The starting design is a 75-residue minibinder that lays its four-stranded sheet against a tyrosine specific protein phosphatases domain-containing protein from Acinetobacter johnsonii.

Target: MMVNIAGSKESDLPKGIATAEDMINFFNSSMANMAAHDKGTQLRFGVVINSLIYTDGVQLYHCTAGKDRTGWVTAVIQLLVGMKYDDVLQDYLLTNAYTADRVNATYQYMVSTQGEVAANIYRPVLDVREEFFKAQFDEVIKVYGSIDKYATEGLGLSDEDIEKLKEKMLVGYKSKSAS

Starting design: MREMLVFAKSLEEGIEKARRKLKSIGDEVLSIELIAVARYKARKNENEYSIIVSYALKVYTKFGIMETYIVIREN

Here is the predicted structure of the unmutated complex.
Amino acid sequence: MMVNIAGSKESDLPKGIATAEDMINFFNSSMANMAAHDKGTQLRFGVVINSLIYTDGVQLYHCTAGKDRTGWVTAVIQLLVGMKYDDVLQDYLLTNAYTADRVNATYQYMVSTQGEVAANIYRPVLDVREEFFKAQFDEVIKVYGSIDKYATEGLGLSDEDIEKLKEKMLVGYKSKSAS
Amino acid sequence: MREMLVFAKSLEEGIEKARRKLKSIGDEVLSIELIAVARYKARKNENEYSIIVSYALKVYTKFGIMETYIVIREN
């Protein structure tokens, strides 16, 4: 999703997008594909989680589409360490509370550069939605069967990596290693 | 706009990790605004839970705003 200020006053709507509902459906499909089918994206998610396990636990991301990816990576970690789906979803949606000013500023910029009609089509995808979370989760479960298998078969984490993640995030966790 | 995810043992430790990370790239924290706090149970085993706490912060830096999410564990 890009706002282009360089000499353009015309709409930059993607091909086949005429309504906000079209845009939401496009994002649902794109996010499900990125989470469950895009090997490059999955590799990057695995690297981020591995880094959080084995380093100082700080990851810095670029913001444009990064909230979509950062939010899903966080959700995967939370699911792996045993948080309930509804709590993970609630935490995912917390993003909207702290990004509201930035999202409004982005929307107003789009009004000024592309017009209100185009800006209103983009507005529902400038922040996160429950259906984006559900689209990613449902596709991951469809493809891998479980979040644990997604982590190991999709993201390339070992069972040991997952145990160390739990040790890091859960007070008093006893590893399940075969020791 | 930049985002940061931090895992820490306490909010204070998480903020210190964020400060050090920003300093390492030539930035500087000017102020911090707490936006939201939430607490969740995470299932440790069949009969035990641990508490995970999520803090959403706006970190104002000399280079702009860093949207920062600190995840801590609590017993």

The binder's first strand pairs, backbone to backbone, with the target segment from Gly57 to Cys63. Its other strands cover the helical surface around target Asp91 and Tyr98 and reach the loop that holds target Leu170 and Val171. All structures and outcomes here are computed, and none has been measured in an assay. Each candidate makes one substitution in the baseline, the best design up to that point.

The first candidate changes tyrosine 40 to phenylalanine in the binder's second strand. The tyrosine rests against target Met83, Asp87 and Asp91 and hydrogen bonds to Asp91. Predicted binding under this substitution is impaired. Phenylalanine keeps those neighbours and adds target Gln90, but it has no hydroxyl to offer the aspartate, which is the likely cause of the loss.

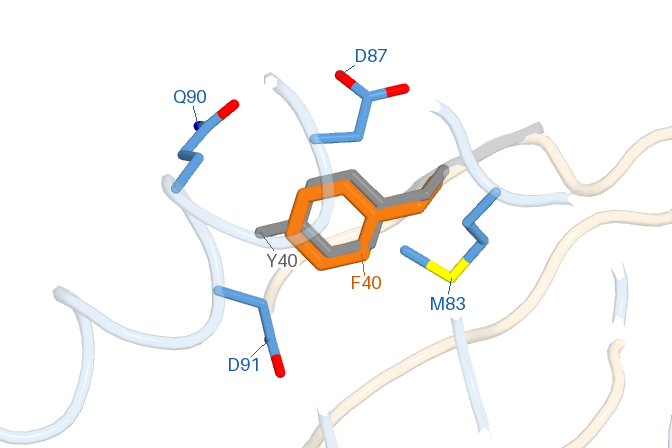
Tyrosine 40 to phenylalanine, with the old side chain in gray, the new one in orange, and target Met83, Asp87, Gln90 and Asp91 in blue. Throughout, dashed lines are the polar contacts of just the one model drawn; a bond that most other predictions lack is treated as absent in the text.

Further along that strand, alanine 42 to tyrosine replaces a methyl group lying against target Val81. The substitution is expected to weaken binding greatly. No reliable bound arrangement emerges, so the new contacts are unknown. A plausible reading is that the sheet comes too close to the target here to admit an aromatic ring.

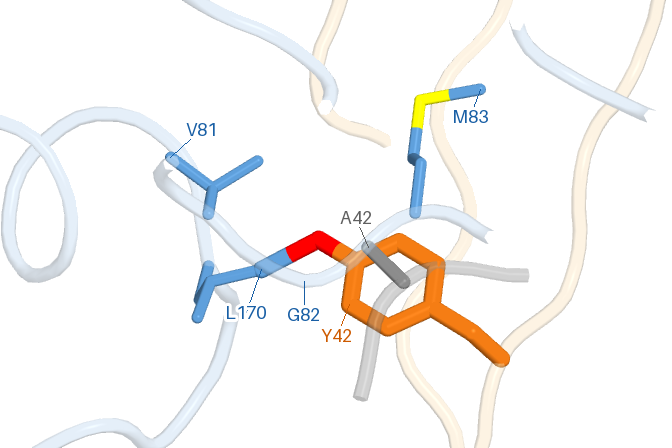
Alanine 42 to tyrosine, with target Val81, Gly82, Met83 and Leu170.

In the fourth strand, glutamate 67 to methionine alters a residue that touches target Tyr98 and Thr99 and forms a salt bridge with target Arg102. This keeps computed affinity at about the baseline level. Methionine touches only Tyr98, while binder Arg2 picks up target Leu60 and His62. The salt bridge seems dispensable, or its loss is offset. The substitution is not retained.

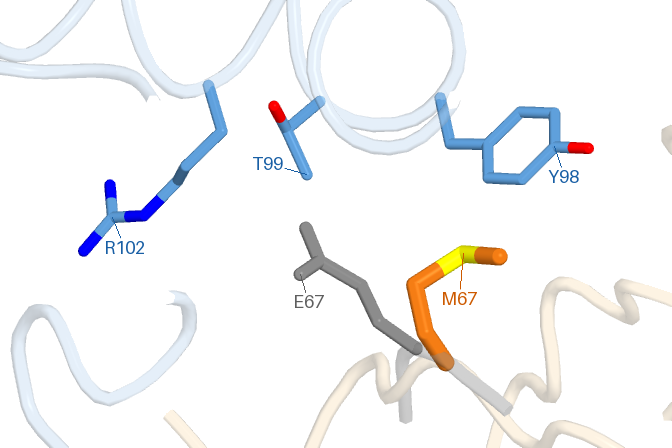
Glutamate 67 to methionine, beside target Tyr98, Thr99 and Arg102.

Tyrosine 69 to asparagine, also in the fourth strand, replaces a residue that lies on target Thr74 and hydrogen bonds to target Asp91. After this substitution, the binder is predicted to show roughly the affinity of the baseline. Asparagine only grazes target Thr74, Asp91 and Tyr98, which suggests that binder Tyr69 contributes less than its contacts imply. The baseline stays as it is.

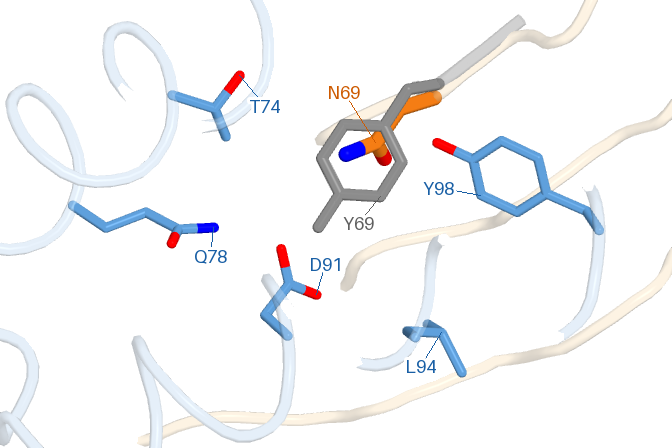
Tyrosine 69 to asparagine, among target Thr74, Gln78, Asp91, Leu94 and Tyr98.

In the binder's helix, lysine 21 to isoleucine changes a side chain that leans on target Val58. Modelled binding is essentially preserved. Isoleucine meets target Asp56 and Gly57 instead, and the first strand's pairing shifts, with the backbone of binder Glu3 bonding to target Leu60 in place of Tyr61. The exchanges appear to balance, and the lysine stays.

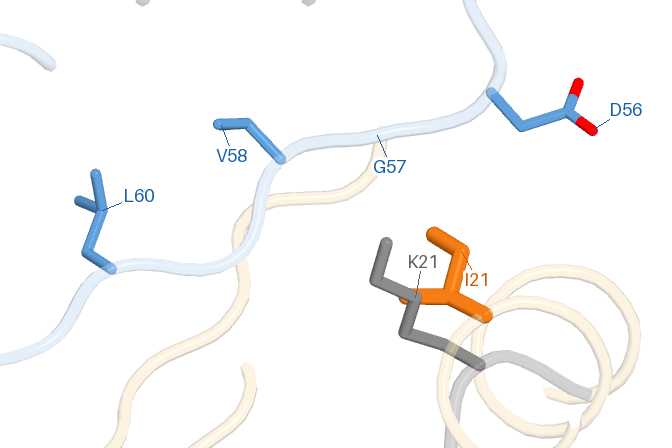
Lysine 21 to isoleucine, with target Asp56, Gly57, Val58 and Leu60.

Tyrosine 40 to asparagine puts a small polar group where the ring spans target Met83, Asp87 and Asp91. It is expected to weaken binding. Asparagine retains only the contact with Met83. Its amide can donate a hydrogen bond, but the side chain is probably too short to reach Asp91 or to cover the same surface.

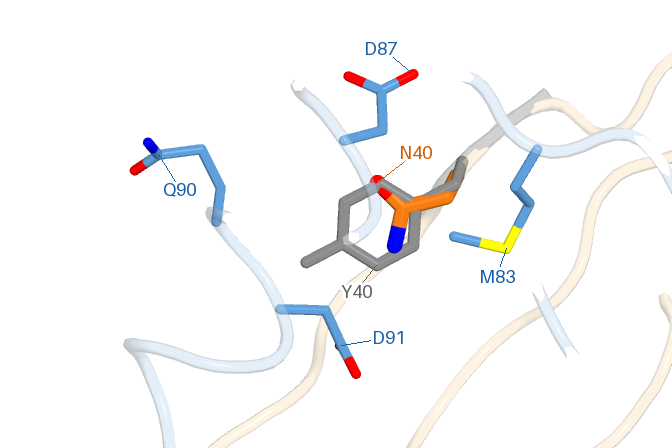
Tyrosine 40 to asparagine, with target Met83, Asp87, Gln90 and Asp91.

Leucine 5 to asparagine falls in the first strand, where the leucine's backbone hydrogen bonds to that of target Gln59. Relative to the baseline, it sharply lowers predicted affinity, and the binder can no longer be placed with confidence. Although asparagine has the same backbone groups, it is polar and less suited to a strand, so it may unsettle both the pairing and the packing around it.

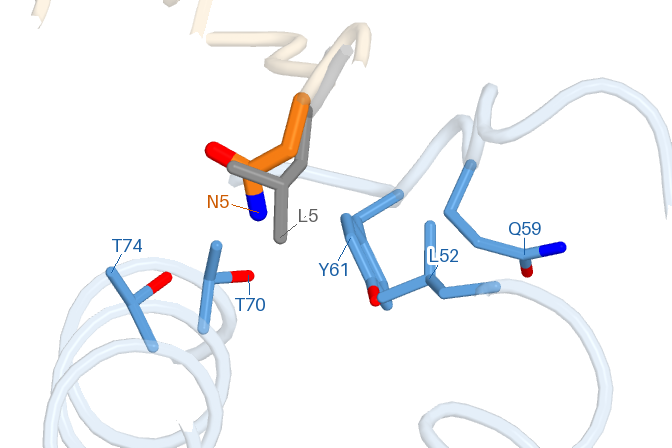
Leucine 5 to asparagine, laid onto the earlier design's pose, with target Leu52, Gln59, Tyr61, Thr70 and Thr74.

Another candidate changes tyrosine 40 to threonine, again at the contact with target Met83, Asp87 and Asp91. The binder shows a large computed loss in affinity, with no dependable structure of the complex to inspect. Threonine has a hydroxyl and suits a strand, but it presumably holds that hydroxyl too near the backbone and leaves the ring's space empty.

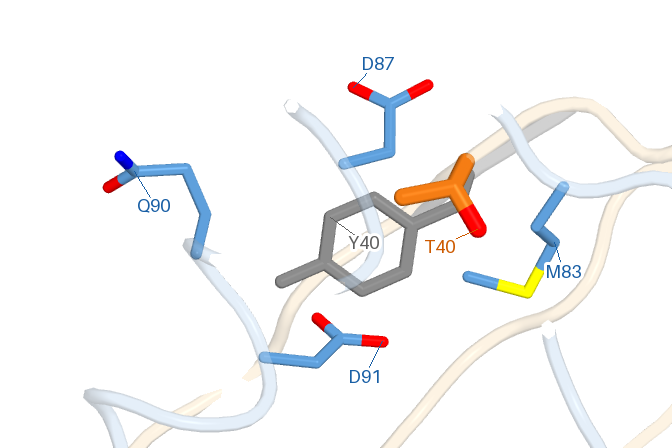
Tyrosine 40 to threonine, with target Met83, Asp87, Gln90 and Asp91.

Arginine 73 to leucine sits at the end of the fourth strand. The arginine hydrogen bonds to the backbone of target Glu167 and Lys168 and lies along target Lys168, Met169 and Val171. Predicted binding under this substitution is severely impaired. Leucine touches only Met169. Carbonyls at the end of a helix welcome a positively charged donor, and leucine likely lacks both the chemistry and the reach for this site.

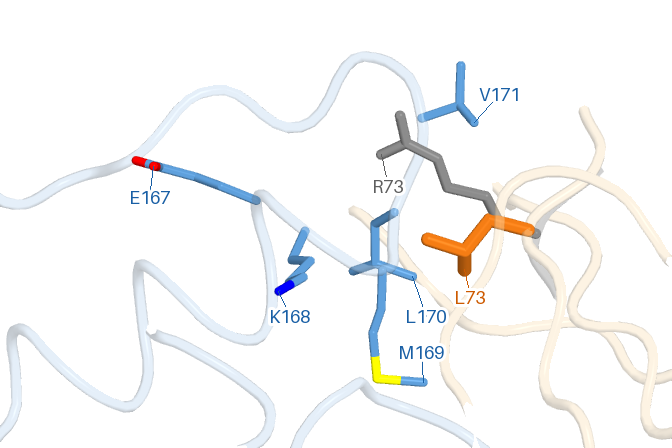
Arginine 73 to leucine, with the target stretch from Glu167 to Val171.

In the third strand, serine 50 to tyrosine enlarges a residue that tucks against target Leu170 and hydrogen bonds to the backbone of target Val171. This is expected to weaken binding drastically. The complex is too uncertain for contacts to be read, but the ring probably cannot fit where serine sits against the loop.

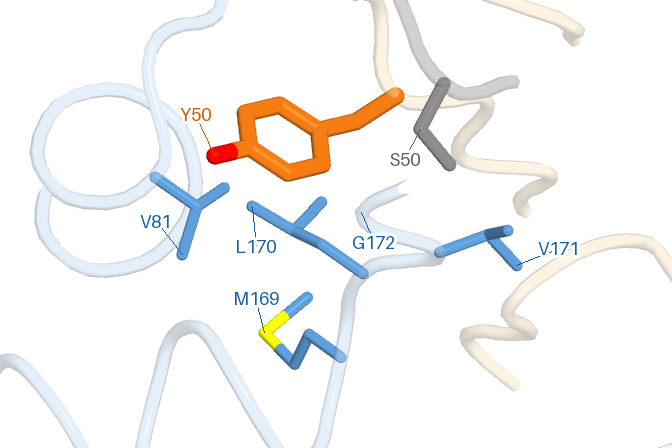
Serine 50 to tyrosine, with target Val81 and Met169 through Gly172.

Glutamate 67 to tryptophan revisits the residue that meets target Tyr98 and Thr99 and pairs with the charge of target Arg102. It lowers modelled affinity against the baseline. Like methionine, tryptophan keeps only Tyr98, and in both variants binder Ser54 loses its hydrogen bond to target Asp91. Those shared losses cannot explain the difference, so the bulk and rigidity of the indole may be responsible.

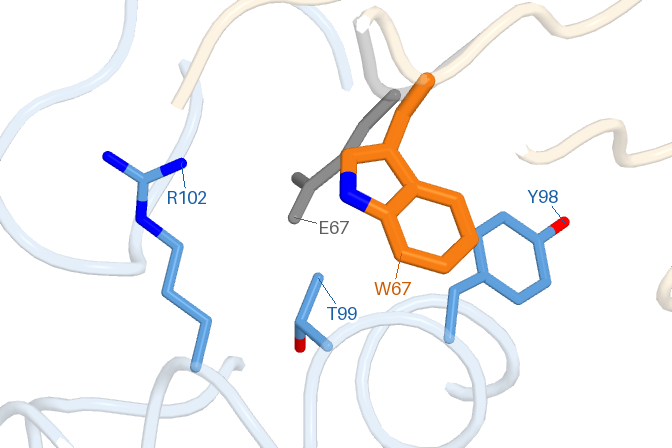
Glutamate 67 to tryptophan, beside target Tyr98, Thr99 and Arg102.

Serine 50 to valine changes the residue that touches target Leu170 and bonds to the backbone of target Val171. Afterwards, the binder shows a large loss in predicted affinity. Valine still touches Leu170 but makes no hydrogen bond, and binder Ala42 and Lys44 lose contact with target Val81 and Leu170, respectively. Together with the tyrosine result, this suggests that the site needs both small size and a well-placed hydroxyl.

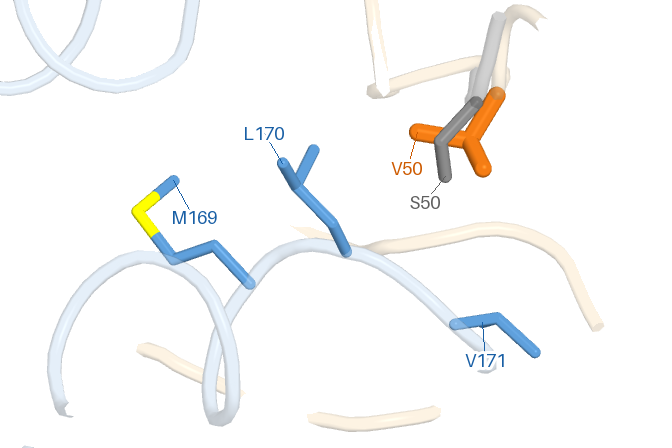
Serine 50 to valine, with target Met169, Leu170 and Val171.

Isoleucine 72 to serine alters a fourth-strand residue that has no consistent contact with the target. Computed binding under this substitution is greatly improved. Serine makes no lasting contact either. Elsewhere, binder Tyr69 gains target Leu94, and binder Arg73 loses its bond to target Glu167. These small shifts do not explain the gain, which may arise within the binder's own fold. This candidate becomes the baseline, and Ser72 is carried forward.

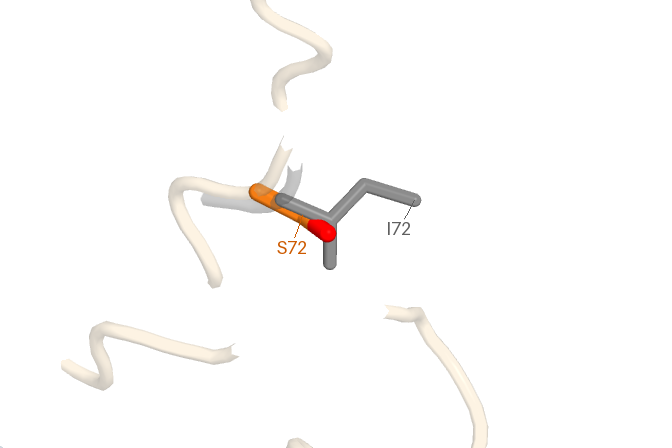
Isoleucine 72 to serine, with no target residue close enough to be drawn.

On that baseline, isoleucine 52 to tyrosine changes a third-strand side chain resting on target Met83. It is expected to weaken binding severely, and no trustworthy placement of the binder results. The likeliest reason is that a long ring with a polar tip crowds a hydrophobic spot suited to a compact aliphatic group.

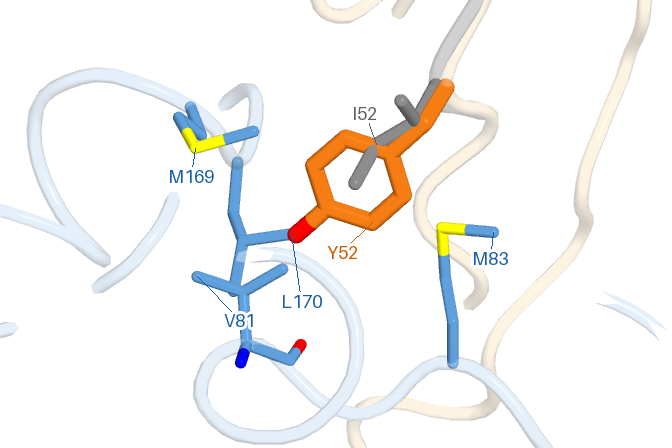
Isoleucine 52 to tyrosine, laid onto the earlier design's pose, with target Val81, Met83, Met169 and Leu170.

Arginine 73 to isoleucine replaces a residue that now bonds to the backbone of target Lys168 and touches target Val171. Compared with the baseline, it lowers predicted affinity. Isoleucine lies against target Met169 and Val171 without the hydrogen bond, and binder Met1 also loses its backbone pairing with target Cys63. As with leucine, hydrophobic contact alone seems a poor replacement for a long, charged side chain.

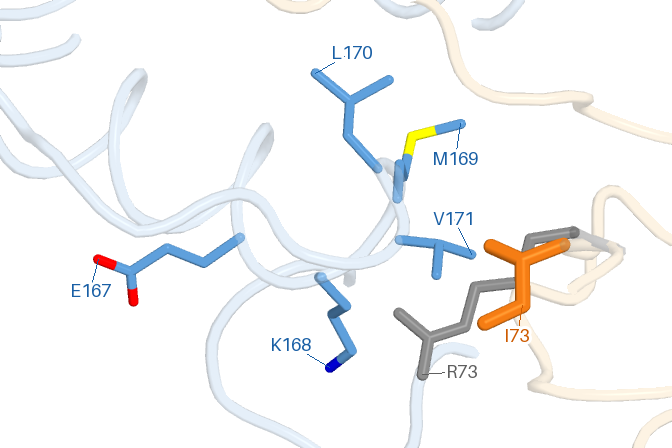
Arginine 73 to isoleucine, with the target stretch from Glu167 to Val171.

Phenylalanine 7 to leucine is in the first strand, where the ring sits among target Leu52, Ile77 and Met169 and the backbone pairs with target Gly57. After this substitution, the binder shows a modelled gain in affinity. Leucine keeps the pairing and the contacts with Leu52 and Ile77, and trades Met169 for target Lys168. Binder Lys21 gains a salt bridge to target Asp56, although binder Lys17 loses its hydrogen bond there and nears the like charge of Lys168. The smaller, more flexible side chain may seat more easily in this hydrophobic patch. Leu7 joins Ser72 in the baseline.

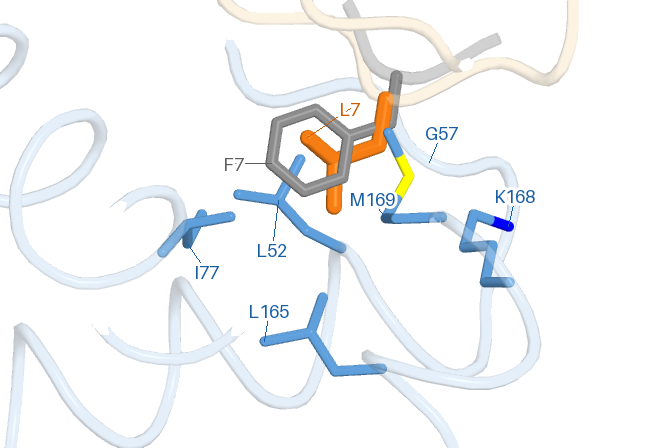
Phenylalanine 7 to leucine, among target Leu52, Gly57, Ile77, Leu165, Lys168 and Met169.

Valine 71 to leucine lengthens a fourth-strand residue that only brushes target Thr74, Gln78 and Met169. Predicted binding is about preserved. Leucine makes fuller contact with Thr74 and Gln78, while binder Glu3 loses touch with target Lys67. The extra packing appears to bring no net benefit, and valine is kept.

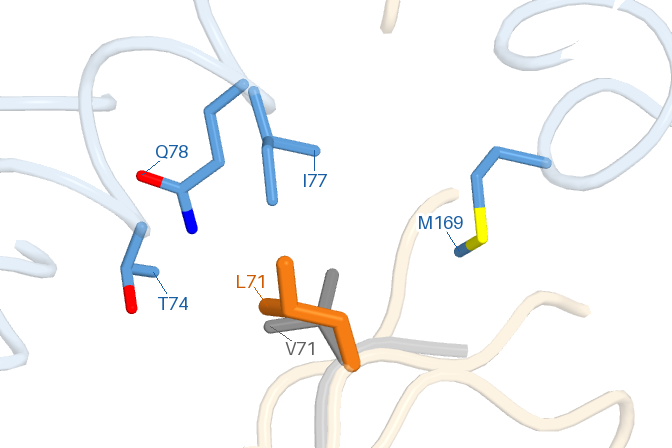
Valine 71 to leucine, with target Thr74, Ile77, Gln78 and Met169.

Glutamate 74 to lysine reverses a charge in the binder's tail, at a position in faint contact with target Val171. It is expected to leave binding much as it is. Lysine makes the same glancing contact, and neither residue has a charged partner on the target, which probably accounts for the indifference. The substitution is not carried forward.

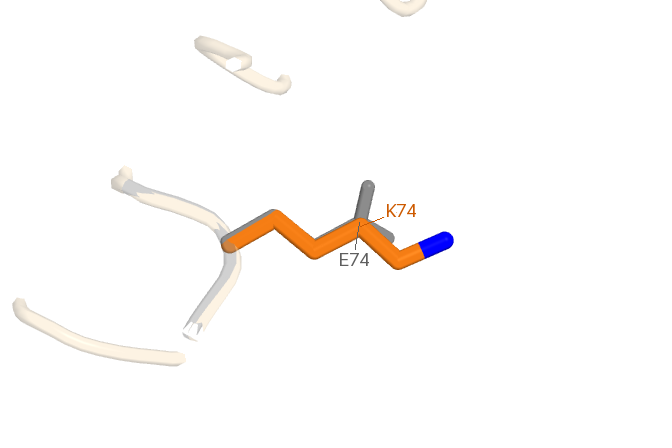
Glutamate 74 to lysine, with no target residue near enough to be shown.

The best design in the series combines isoleucine 72 to serine with phenylalanine 7 to leucine. It is predicted to bind far better than the starting design, and its interface is modelled with confidence.

Final design: MREMLVLAKSLEEGIEKARRKLKSIGDEVLSIELIAVARYKARKNENEYSIIVSYALKVYTKFGIMETYIVSREN

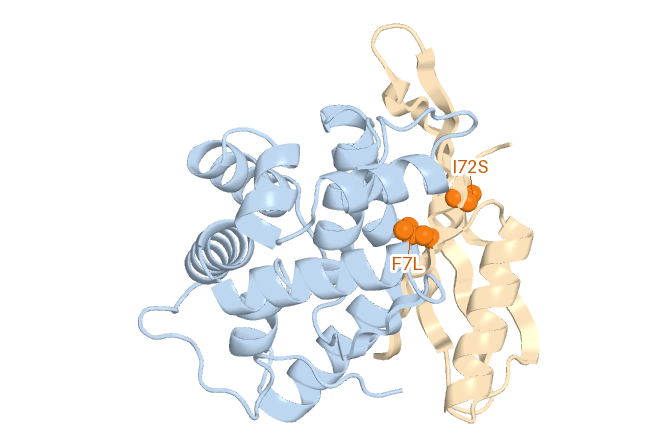
The whole final complex, with the target in pale blue, the binder in pale orange, and the substituted side chains of binder Leu7 and Ser72 as orange spheres.

Against this target, the predictions favor a binder whose first strand pairs with target Gly57, Gln59 and Tyr61 and presents aliphatic side chains to target Leu52. Leucine suits binder position 5 far better than asparagine, and position 7 better than phenylalanine. Across the sheet, they favor tyrosine at binder position 40, apparently for both its ring and its hydrogen bond to target Asp91. Near target Val81, Met83 and Leu170 the fit appears tight, calling for a small alanine at binder position 42, a hydrogen-bonding serine at 50 and a compact hydrophobic residue such as isoleucine at 52. Arginine is preferred at binder position 73, though its hydrogen bonds are absent from the final model and may not be the whole reason. Serine is strongly preferred to isoleucine at 72, despite having no steady contact with the target.

Binder positions 21, 69, 71 and 74 each tolerate the one alternative tried, and 67 accepts methionine but not tryptophan. What the predictions disfavor most is tyrosine at 42, 50 or 52, valine at 50, asparagine at 5, a short side chain at 40, and an aliphatic residue in place of the arginine at 73.